Designing a minibinder against a Limosilactobacillus acyltransferase

Target, an acyltransferase from Limosilactobacillus: MSILSKIRLAKLYMRNHWNKKLVHICGNQHIFSKVIFEGTGYIGPNASITGSGSVKIGDNTIIGPNVEIMTTVHNYDSELLPYDSRQNITKNIIIGRNVWIGSDVIIMPGVIIGEGSVIGAKSFVNKNISKCSIVVGTPAKVIKKRNVEKYEELCKSNKLYLYKKYSLNSKEIR

Starting binder: METLEELMDRAKKYLIRIANGEKLSEEEEEELYDLNMKAFDKILESVSDDDKDVDVFDYGNDDDRLFIIYRRGKPYFFYARK

In silico complex, binder last:
């Protein structure tokens, strides 16, 4: 990890009040937006999280390497060509619990990703994703659903990967 | 406007009181937080990946967040209570 990335990471932990036992950030990253973790979480190397909006990340969610999350985009339908930078579009992003975001995924402003979903590598996500969906593609489309009964049973019995990996107790997340 | 040294001198006054067992008020904790953020920005403005005299250490524990940034042999302390 570069020295600039180490300094930025230290600032991020302090700025966002992240709990070092729960929040795990790997490698270099460019995280400029406010990011809120609702429990334990992991962000892989080379993440880019930008714009003036916030990103909420649900408990036990894993974000793969090279993921780009954009809370602000230029408005091509503004009053200057190719856009007027004074009229940007900013919308918050919400990622549910138990989500797996694959490598090189792009998430656009305002997207809500339902809990338990899997976003396949290199997907472009520009629309909301319902609970327990497995999506791929550019633009991302649902190709199948998790078995919801099995998903709920795993949740109830605390079969949660990050909790085991980091030796966490659900009562200690507060 | 304010230099890194001026920011850290103001922060040091709080750190000494904390080391002596004092609890800061909410207003004082907010000021220390603000000083920390400004100091991070000052360091980021002056450092490149080519700099060999800069290093970052994470000494935080269950109760505290503590980072020490060494720059040109001088330590800068970034402390906050969890």
């Amino acid at each position: 990890m570069s020295i600039l990335s180490k300094i930025r990471l230290a600032k991020l932990y302090m700025r966002n009040h992240w709990n070092k036992k729960l929040v795990h950030i790997c490698g270099n990253q460019h995280i400029f937006s406010k990011v809120i973790f609702e429990g334990t979480g992991y962000i892989g190397p080379n993440a880019s999280i930008t714009g003036s909006g916030s990103v909420k990340i649900g408990d036990n969610t894993i974000i793969g390497p090279n993921v780009e999350i954009m809370t602000t985009v230029h408005n091509y339908d503004s009053e200057l060509l190719p856009y007027d930078s004074r009229q940007n579009i900013t919308k918050n992003i919400i990622i549910g619990r138990n989500v797996w975001i694959g490598s090189d995924v792009i998430i656009m402003p305002g997207v809500i990703i339902g809990e338990g979903s899997v976003i396949g590598a290199k997907s472009f996500v520009n629309k909301n994703i319902s609970k327990c969906s497995i999506v791929v593609g550019t633009p991302a489309k649902v190709i199948k659903k998790r078995n919801v009964e099995k998903y709920e049973e795993l949740c109830k019995s605390n079969k949660l990967y990050l909790y085991k990996k980091y030796s966490l107790n659900s009562k200690e997340i507060r | 406007m304010e230099t890194l040294e001026e920011l850290m001198d103001r922060a040091k006054k709080y750190l000494i009181r904390i080391a002596n067992g004092e609890k800061l008020s909410e207003e004082e904790e907010e000021e220390l937080y603000d000083l920390n953020m400004k100091a991070f920005d000052k360091i980021l403005e002056s450092v490149s990946d080519d700099d060999k005299d800069v290093d970052v250490f994470d000494y935080g524990n269950d109760d505290d967040r503590l980072f020490i940034i060494y720059r040109r042999g001088k330590p800068y302390f970034f402390y906050a209570r969890k």

All structures and binding effects described here are computed predictions, not measurements.

Round 1. How would Y33W/Y79F change the binder's engagement with the target? Result: It is predicted to weaken engagement, so the starting design remains the running best. Binder Tyr33, in helix 2, lies against target Arg15 and His17 and hydrogen-bonds to the Arg15 backbone, while binder Tyr79, in strand 3, grazes target Met14. The variant has no reliable modelled pose. Losing the Tyr33 hydroxyl may matter, but the two mutations cannot be separated.

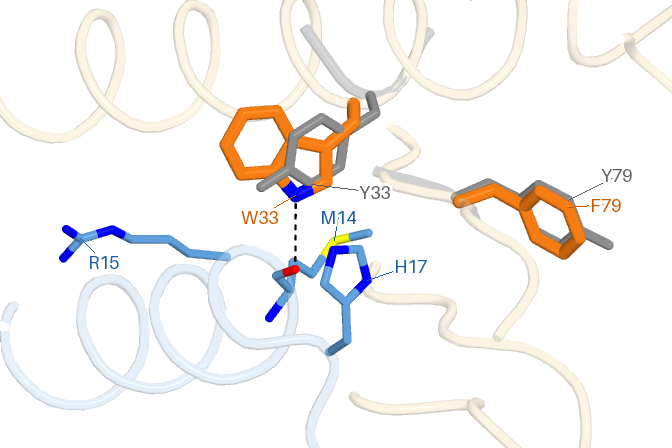
Y33W/Y79F near target Met14, Arg15 and His17, with old side chains in gray, new ones in orange and target residues in blue. Throughout, dashed lines are the polar contacts of just the one model drawn; a bond that most other predictions lack is treated as absent in the text.

Round 2. Does E31D/D58S strengthen the binder's hold on the target? Result: No, predicted binding stays roughly where it was, and the pair is not kept. Binder position 31, in helix 2, makes no lasting contact either way. In strand 1, Ser58 replaces a salt bridge to target Lys20 with a hydrogen bond, suggesting that the charge is dispensable. Elsewhere, the binder's Asp62 backbone bonds to target Asn19, and its Phe78 meets target Met14.

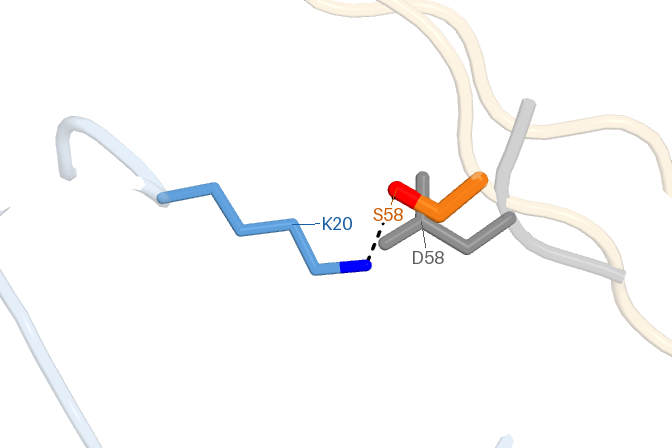
D58S beside target Lys20.

Round 3. Is M37L/L44E/A80N likely to harm binding? Result: No, it is likely neutral, and the running best is unchanged. In binder helix 2, Leu37 keeps target Arg15 but loses Lys11 and Met14, while Glu44 trades contact with target Ile7 for salt bridges to Arg8 and Lys11. In strand 3, Asn80 sits more closely against target Met14, and binder Asp49 loses its bond to the target Ile3 backbone. The gains and losses plausibly cancel.

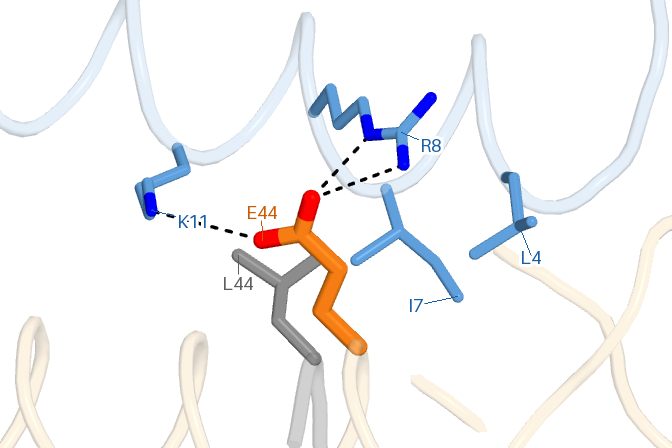
L44E with target Leu4, Ile7, Arg8 and Lys11.

Round 4. How would D58Y/D62E alter engagement? Result: Predicted engagement is about the same, and neither mutation is retained. Binder Tyr58 gives up the salt bridge to target Lys20 but rests against that residue and bonds to its backbone. In a binder loop, Glu62 loses the salt bridge to target Lys21 and only brushes Asn19. Neither ion pair seems essential, though new contacts, including binder Ala80 against target Met14, may compensate.

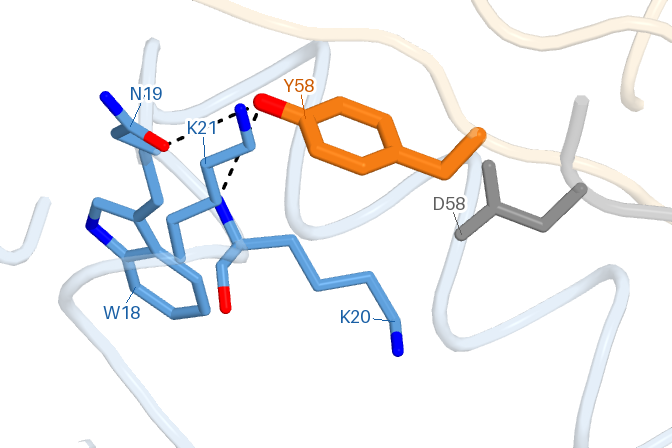
D58Y with target Trp18, Asn19, Lys20 and Lys21.

Round 5. Does D58S/R65N/A80Q tighten the binder's grip? Result: Yes, predicted binding strengthens, and this becomes the running best. In binder strand 2, Arg65 merely leaned on target His17, whereas Asn65 hydrogen-bonds to the backbone of target Trp18 and Lys20. Binder Ala80 hardly reached target Met14, but Gln80 lies against Met14 and His17, bonding to the former's backbone and to His17. Binder Ser58 still touches target Lys20. Amides suit exposed backbone groups, which probably explains the gain, although no mutation is isolated.

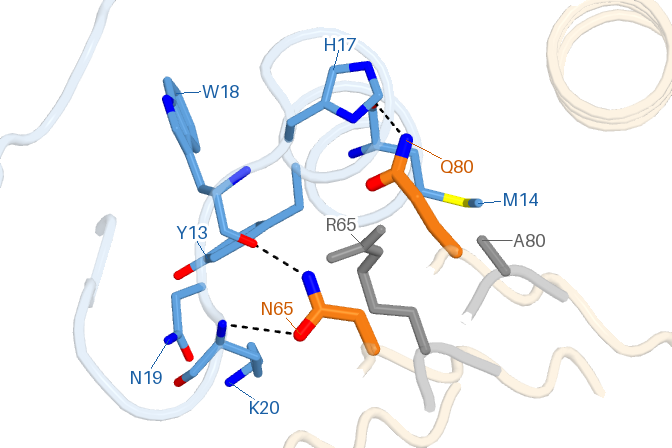
R65N/A80Q with target Tyr13, Met14, His17, Trp18, Asn19 and Lys20.

Round 6. Is L44Q/G60E likely to be harmful? Result: Yes, it is likely very harmful and is dropped. Binder Leu44 covers target Ile7 and Arg8, and Gly60, in strand 1, just reaches target Lys20. The variant cannot be placed with confidence. Since round 3 tolerated glutamate at 44, polarity alone is a poor explanation. Glutamine may fall short because it cannot form salt bridges, or the binder may need glycine at 60.

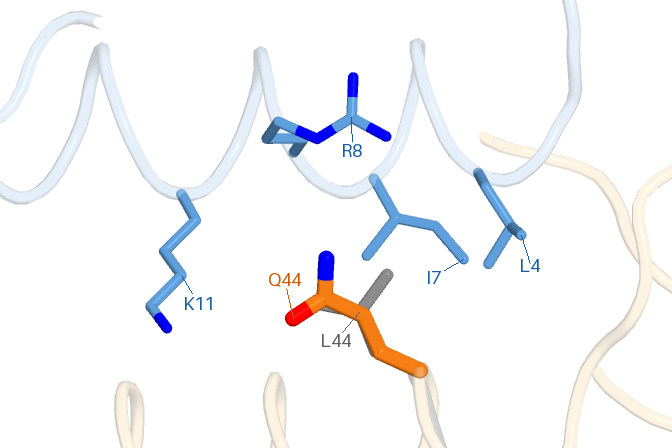
L44Q with target Leu4, Ile7, Arg8 and Lys11.

Round 7. How would I43Y/V47L affect engagement? Result: It is predicted to weaken engagement greatly, so the running best stands. Binder Ile43, in helix 2, skims target Ile7, and Val47, in the following loop, rests on target Leu4. Both replacements are larger and might crowd this end of the target helix, but without a dependable pose that remains a guess.

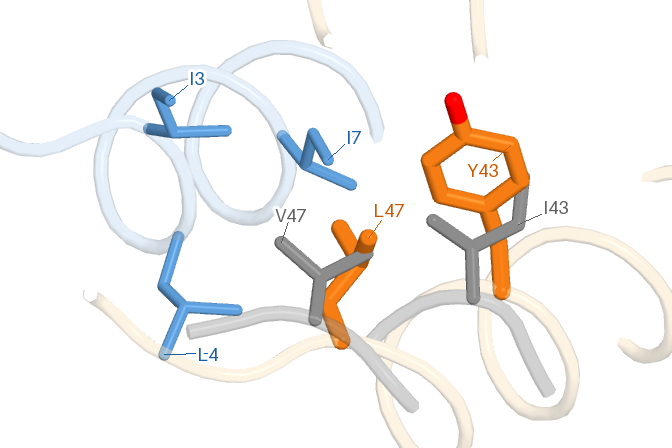
I43Y/V47L with target Ile3, Leu4 and Ile7.

Round 8. Does V47I/F67Y strengthen the binder's hold? Result: No, predicted binding gets weaker, and the pair is discarded. Binder Ile47 keeps contact with target Leu4. In strand 2, Phe67 touches target Ala10, Tyr13, Met14 and Lys20, but Tyr67 loses Tyr13. Binder Asn65 also loses its bond to the target Lys20 backbone. The added hydroxyl may fit this largely nonpolar patch poorly, though Ile47 could contribute.

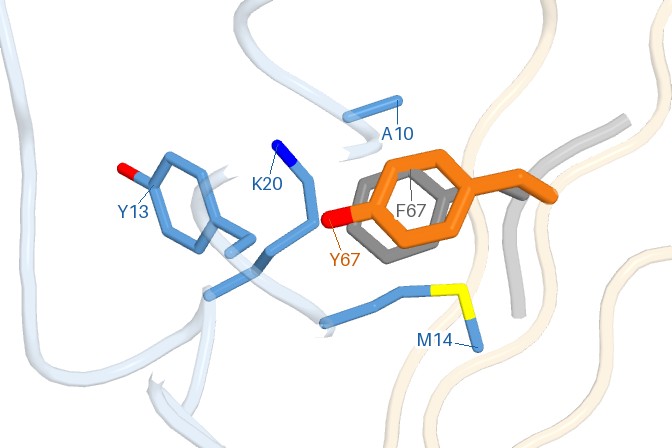
F67Y with target Ala10, Tyr13, Met14 and Lys20.

Round 9. Is N61V/F67L likely to damage binding? Result: Yes, severe harm is predicted, and nothing carries forward. Binder Asn61, in strand 1, is at the fringe of target Asn19, whereas Phe67 spans target Ala10, Tyr13, Met14 and Lys20. No trustworthy pose emerges. Leucine is hydrophobic but lacks the broad ring and may underfill the patch, although valine at 61 could also be responsible.

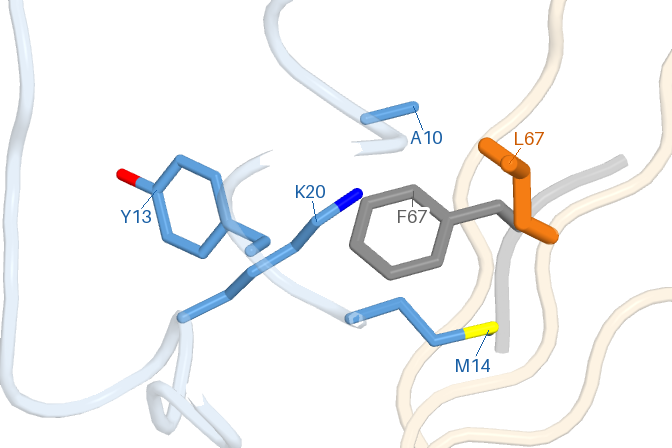
F67L with target Ala10, Tyr13, Met14 and Lys20.

Round 10. How would F40E/G60S change engagement? Result: Predicted engagement falls sharply, leaving the running best in place. Binder Phe40, in helix 2, lies across target Ala10, Lys11 and Met14, while Gly60 scarcely meets target Lys20. The modelled placement becomes uncertain. Burying a carboxylate in place of the ring would be costly, but Gly60 is also replaced, as in round 6, so the cause is ambiguous.

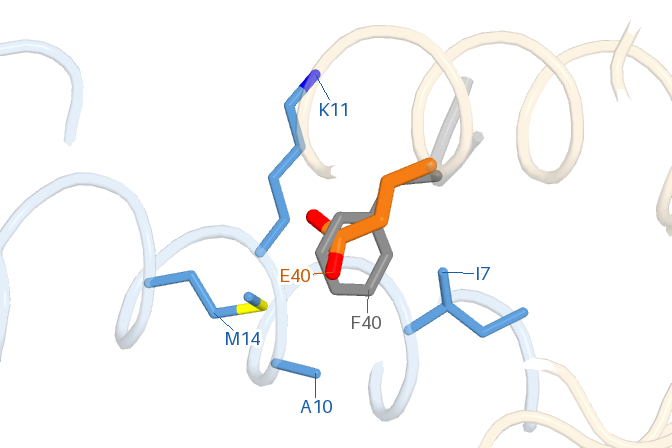
F40E with target Ile7, Ala10, Lys11 and Met14.

Round 11. Does V56P/G60Y improve the binder's grip? Result: No, predicted binding gets much weaker, and both mutations are dropped. In binder strand 1, Val56 contacts target Lys6 and Ile7, whereas Pro56 only grazes Lys6. Tyr60 finds no steady partner. Binder Phe57 now meets target Lys6 and Ala10, and binder Asn65 loses its bond to the target Lys20 backbone. Proline lacks the backbone NH used in strand pairing, so it may distort the sheet, as might losing glycine.

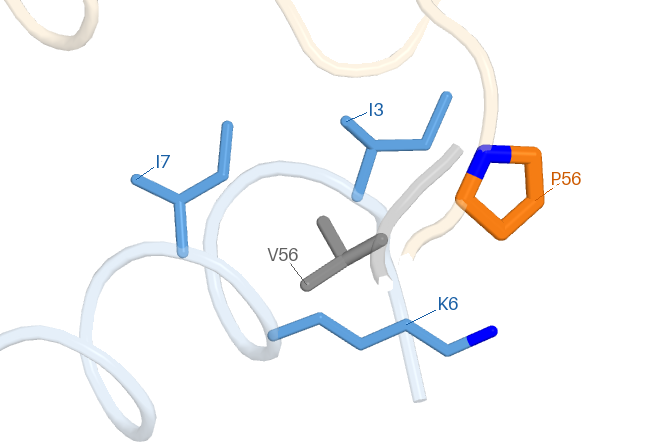
V56P with target Ile3, Lys6 and Ile7.

Round 12. Is M37D/Q80N likely to hurt binding? Result: Yes, it is likely harmful and is not kept. Binder Asp37 replaces methionine's packing against target Lys11 with salt bridges to Lys11 and Arg15, and Asn80 preserves the contacts of Gln80. The binder's Arg81 backbone gains a bond to target His17, but its Asn65 loses the target Lys20 backbone and its Phe78 leaves target Met14. Exposed salt bridges may not repay the lost packing and hydrogen bonding.

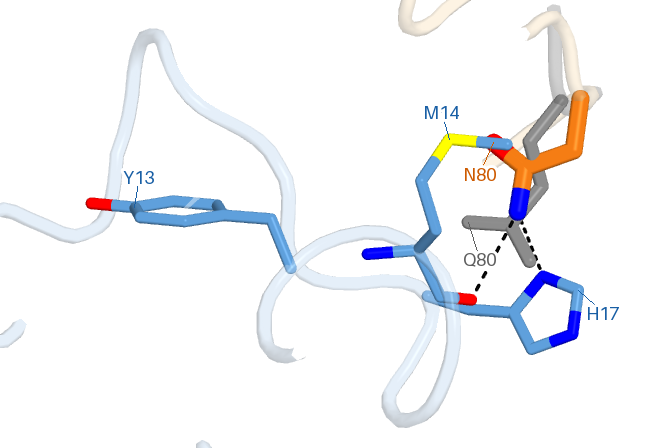
Q80N with target Tyr13, Met14 and His17.

Round 13. How would L44S/D49S/S58G influence engagement? Result: It is predicted to weaken engagement, and the running best holds. Binder Asp49, in a loop, hydrogen-bonds to target Ser2 and the backbone of Ile3 and Leu4, a natural role for a carboxylate at the start of a helix. Ser49 loses those bonds. Binder Ser44 gives up close packing with target Ile7 and Arg8, and Gly58 hardly reaches target Lys20. All three shorter residues shed contacts, so the cost may be shared.

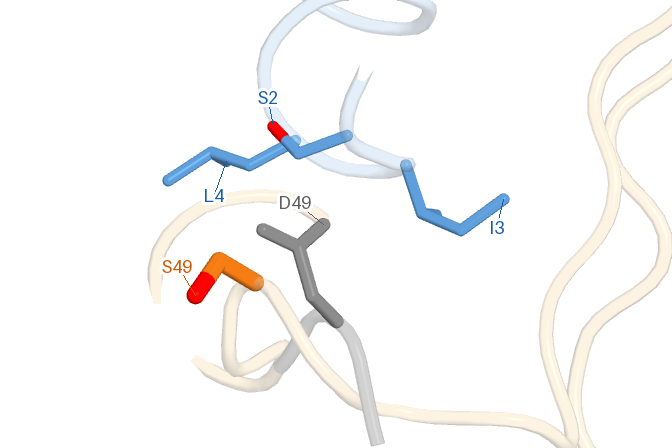
D49S with target Ser2, Ile3 and Leu4.

Round 14. Does N36Q/D55E strengthen the binder's hold? Result: Yes, predicted binding strengthens, making this the running best. In binder helix 2, Gln36 lies against target Met14 just as Asn36 did. In strand 1, Asp55 brushed target Ile3 and Lys6, while Glu55 makes no lasting contact. The contacts do not explain the gain. The new residues may simply suit the binder's own helix and strand better.

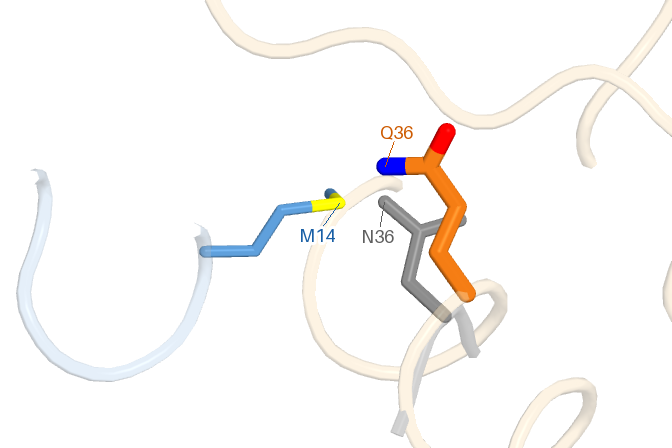
N36Q beside target Met14.

Round 15. Is L32M/K82L likely to be harmful? Result: No, it is likely beneficial and becomes the running best. Binder position 32, in helix 2, has no steady target contact before or after. At the binder's C-terminus, Lys82 touched only target Asn19, while Leu82 also covers His17. The binder's Arg81 backbone gains a bond to target His17, though its Phe78 leaves target Met14. Extra packing and one less positive charge near this lysine-rich target segment may help, but Leu82 is not tested alone.

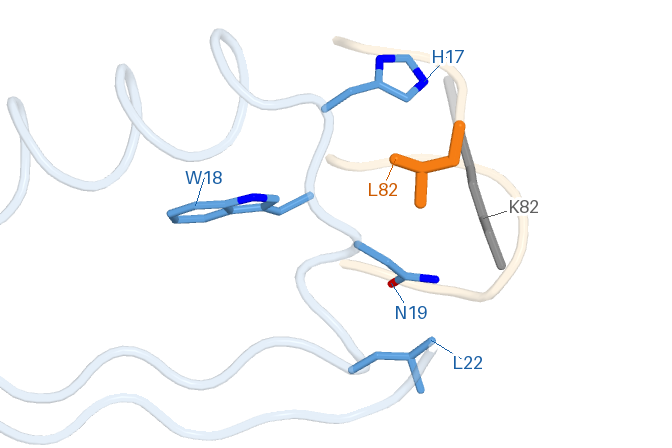
K82L with target His17, Trp18, Asn19 and Leu22.

Round 16. How would Y33D/F40W/L82V change engagement? Result: Predicted engagement drops steeply, so none is retained. Binder Asp33 loses tyrosine's packing against target Arg15 and only skims His17. Binder Trp40 keeps target Ile7, Ala10, Lys11 and Met14 and adds a bond to the Ile7 backbone, while Val82 keeps target His17 and Asn19. The backbones of binder Asn61 and Asp62 also gain bonds to target Asn19. Losing Tyr33 is the clearest deficit, but tryptophan's bulk could strain the fit despite its contacts.

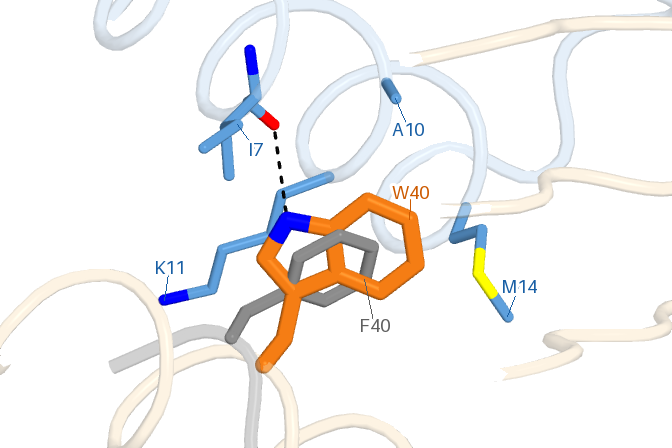
F40W with target Ile7, Ala10, Lys11 and Met14.

Round 17. Does F40D/N61R tighten the binder's grip? Result: No, predicted binding gets far weaker, and the pair is set aside. Binder Phe40 covers target Ile7, Ala10, Lys11 and Met14, whereas Asn61 only brushes target Asn19 and Lys21. The variant has no convincing pose. As in round 10, an acid probably cannot replace the ring, and arginine at 61 may also be repelled by nearby target lysines.

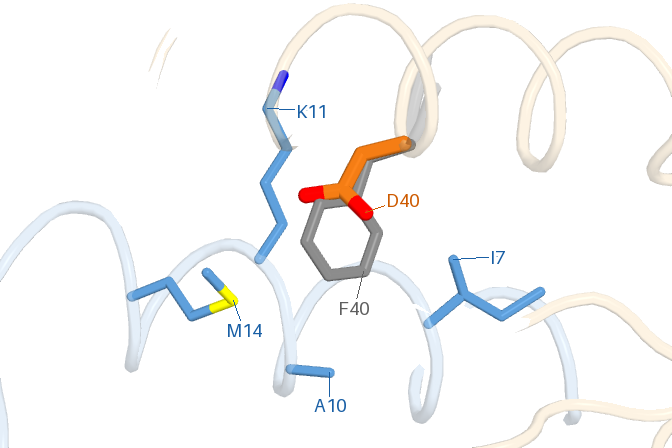
F40D with target Ile7, Ala10, Lys11 and Met14, the variant overlaid on the earlier design's pose.

Round 18. Is V56I/F67M likely to harm binding? Result: Yes, it is likely very harmful and is not adopted. Binder Ile56 keeps target Lys6, while Met67 keeps target Ala10 and Tyr13 but loses Met14, which binder Phe78 now touches. Binder Asp49, Asn65 and Arg81 each lose a hydrogen bond, to target Ile3, Lys20 and His17 respectively. These scattered losses suggest that the ring helps seat the whole binder, although Ile56 may contribute.

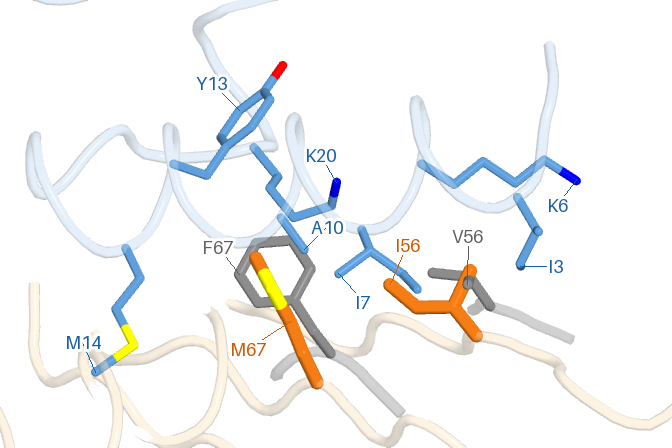
V56I/F67M with target Ile3, Lys6, Ile7, Ala10, Tyr13, Met14 and Lys20.

The best design overall comes from round 15 and carries L32M/N36Q/D55E/D58S/R65N/A80Q/K82L. It has a confidently modelled interface and is predicted to bind far better than the start.

Final binder: METLEELMDRAKKYLIRIANGEKLSEEEEEEMYDLQMKAFDKILESVSDDDKDVEVFSYGNDDDNLFIIYRRGKPYFFYQRL

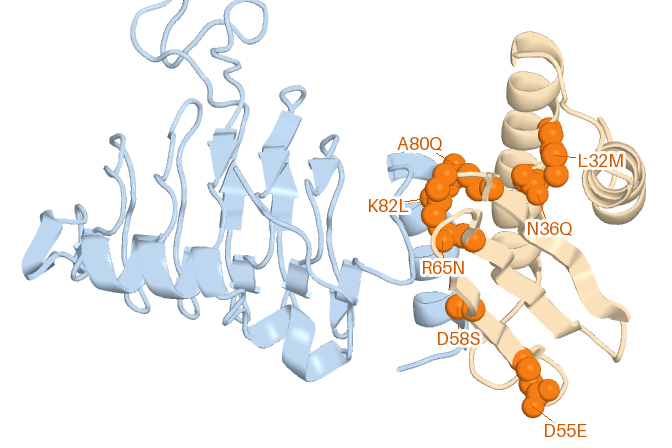
The final complex, with the target in pale blue, the binder in pale orange and side chains that differ from the start as orange spheres.

The predictions favor a binder that covers the nonpolar face of the target's N-terminal helix and hydrogen-bonds at both ends. At the centre, they favor phenylalanine at binder positions 40 and 67, against target Ile7, Ala10, Tyr13 and Met14. Around these, binder Val47, Val54, Val56, Leu44 and Ile69 supply aliphatic packing, Tyr33 meets target Arg15, and Met37 and Asp41 engage target Lys11. At one end, binder Asp49 caps the target helix. At the other, the favored combination has amides at binder positions 65 and 80 bonding to exposed target backbone, and leucine at 82 against target His17 and Asn19.

The predictions disfavor variants that replace either phenylalanine, Tyr33 or Gly60, put proline in strand 1, or enlarge positions 43 and 47, though each such change came with other mutations. Salt bridges from binder positions 58 and 62 appear negotiable, and adding others at the expense of packing brings no predicted gain.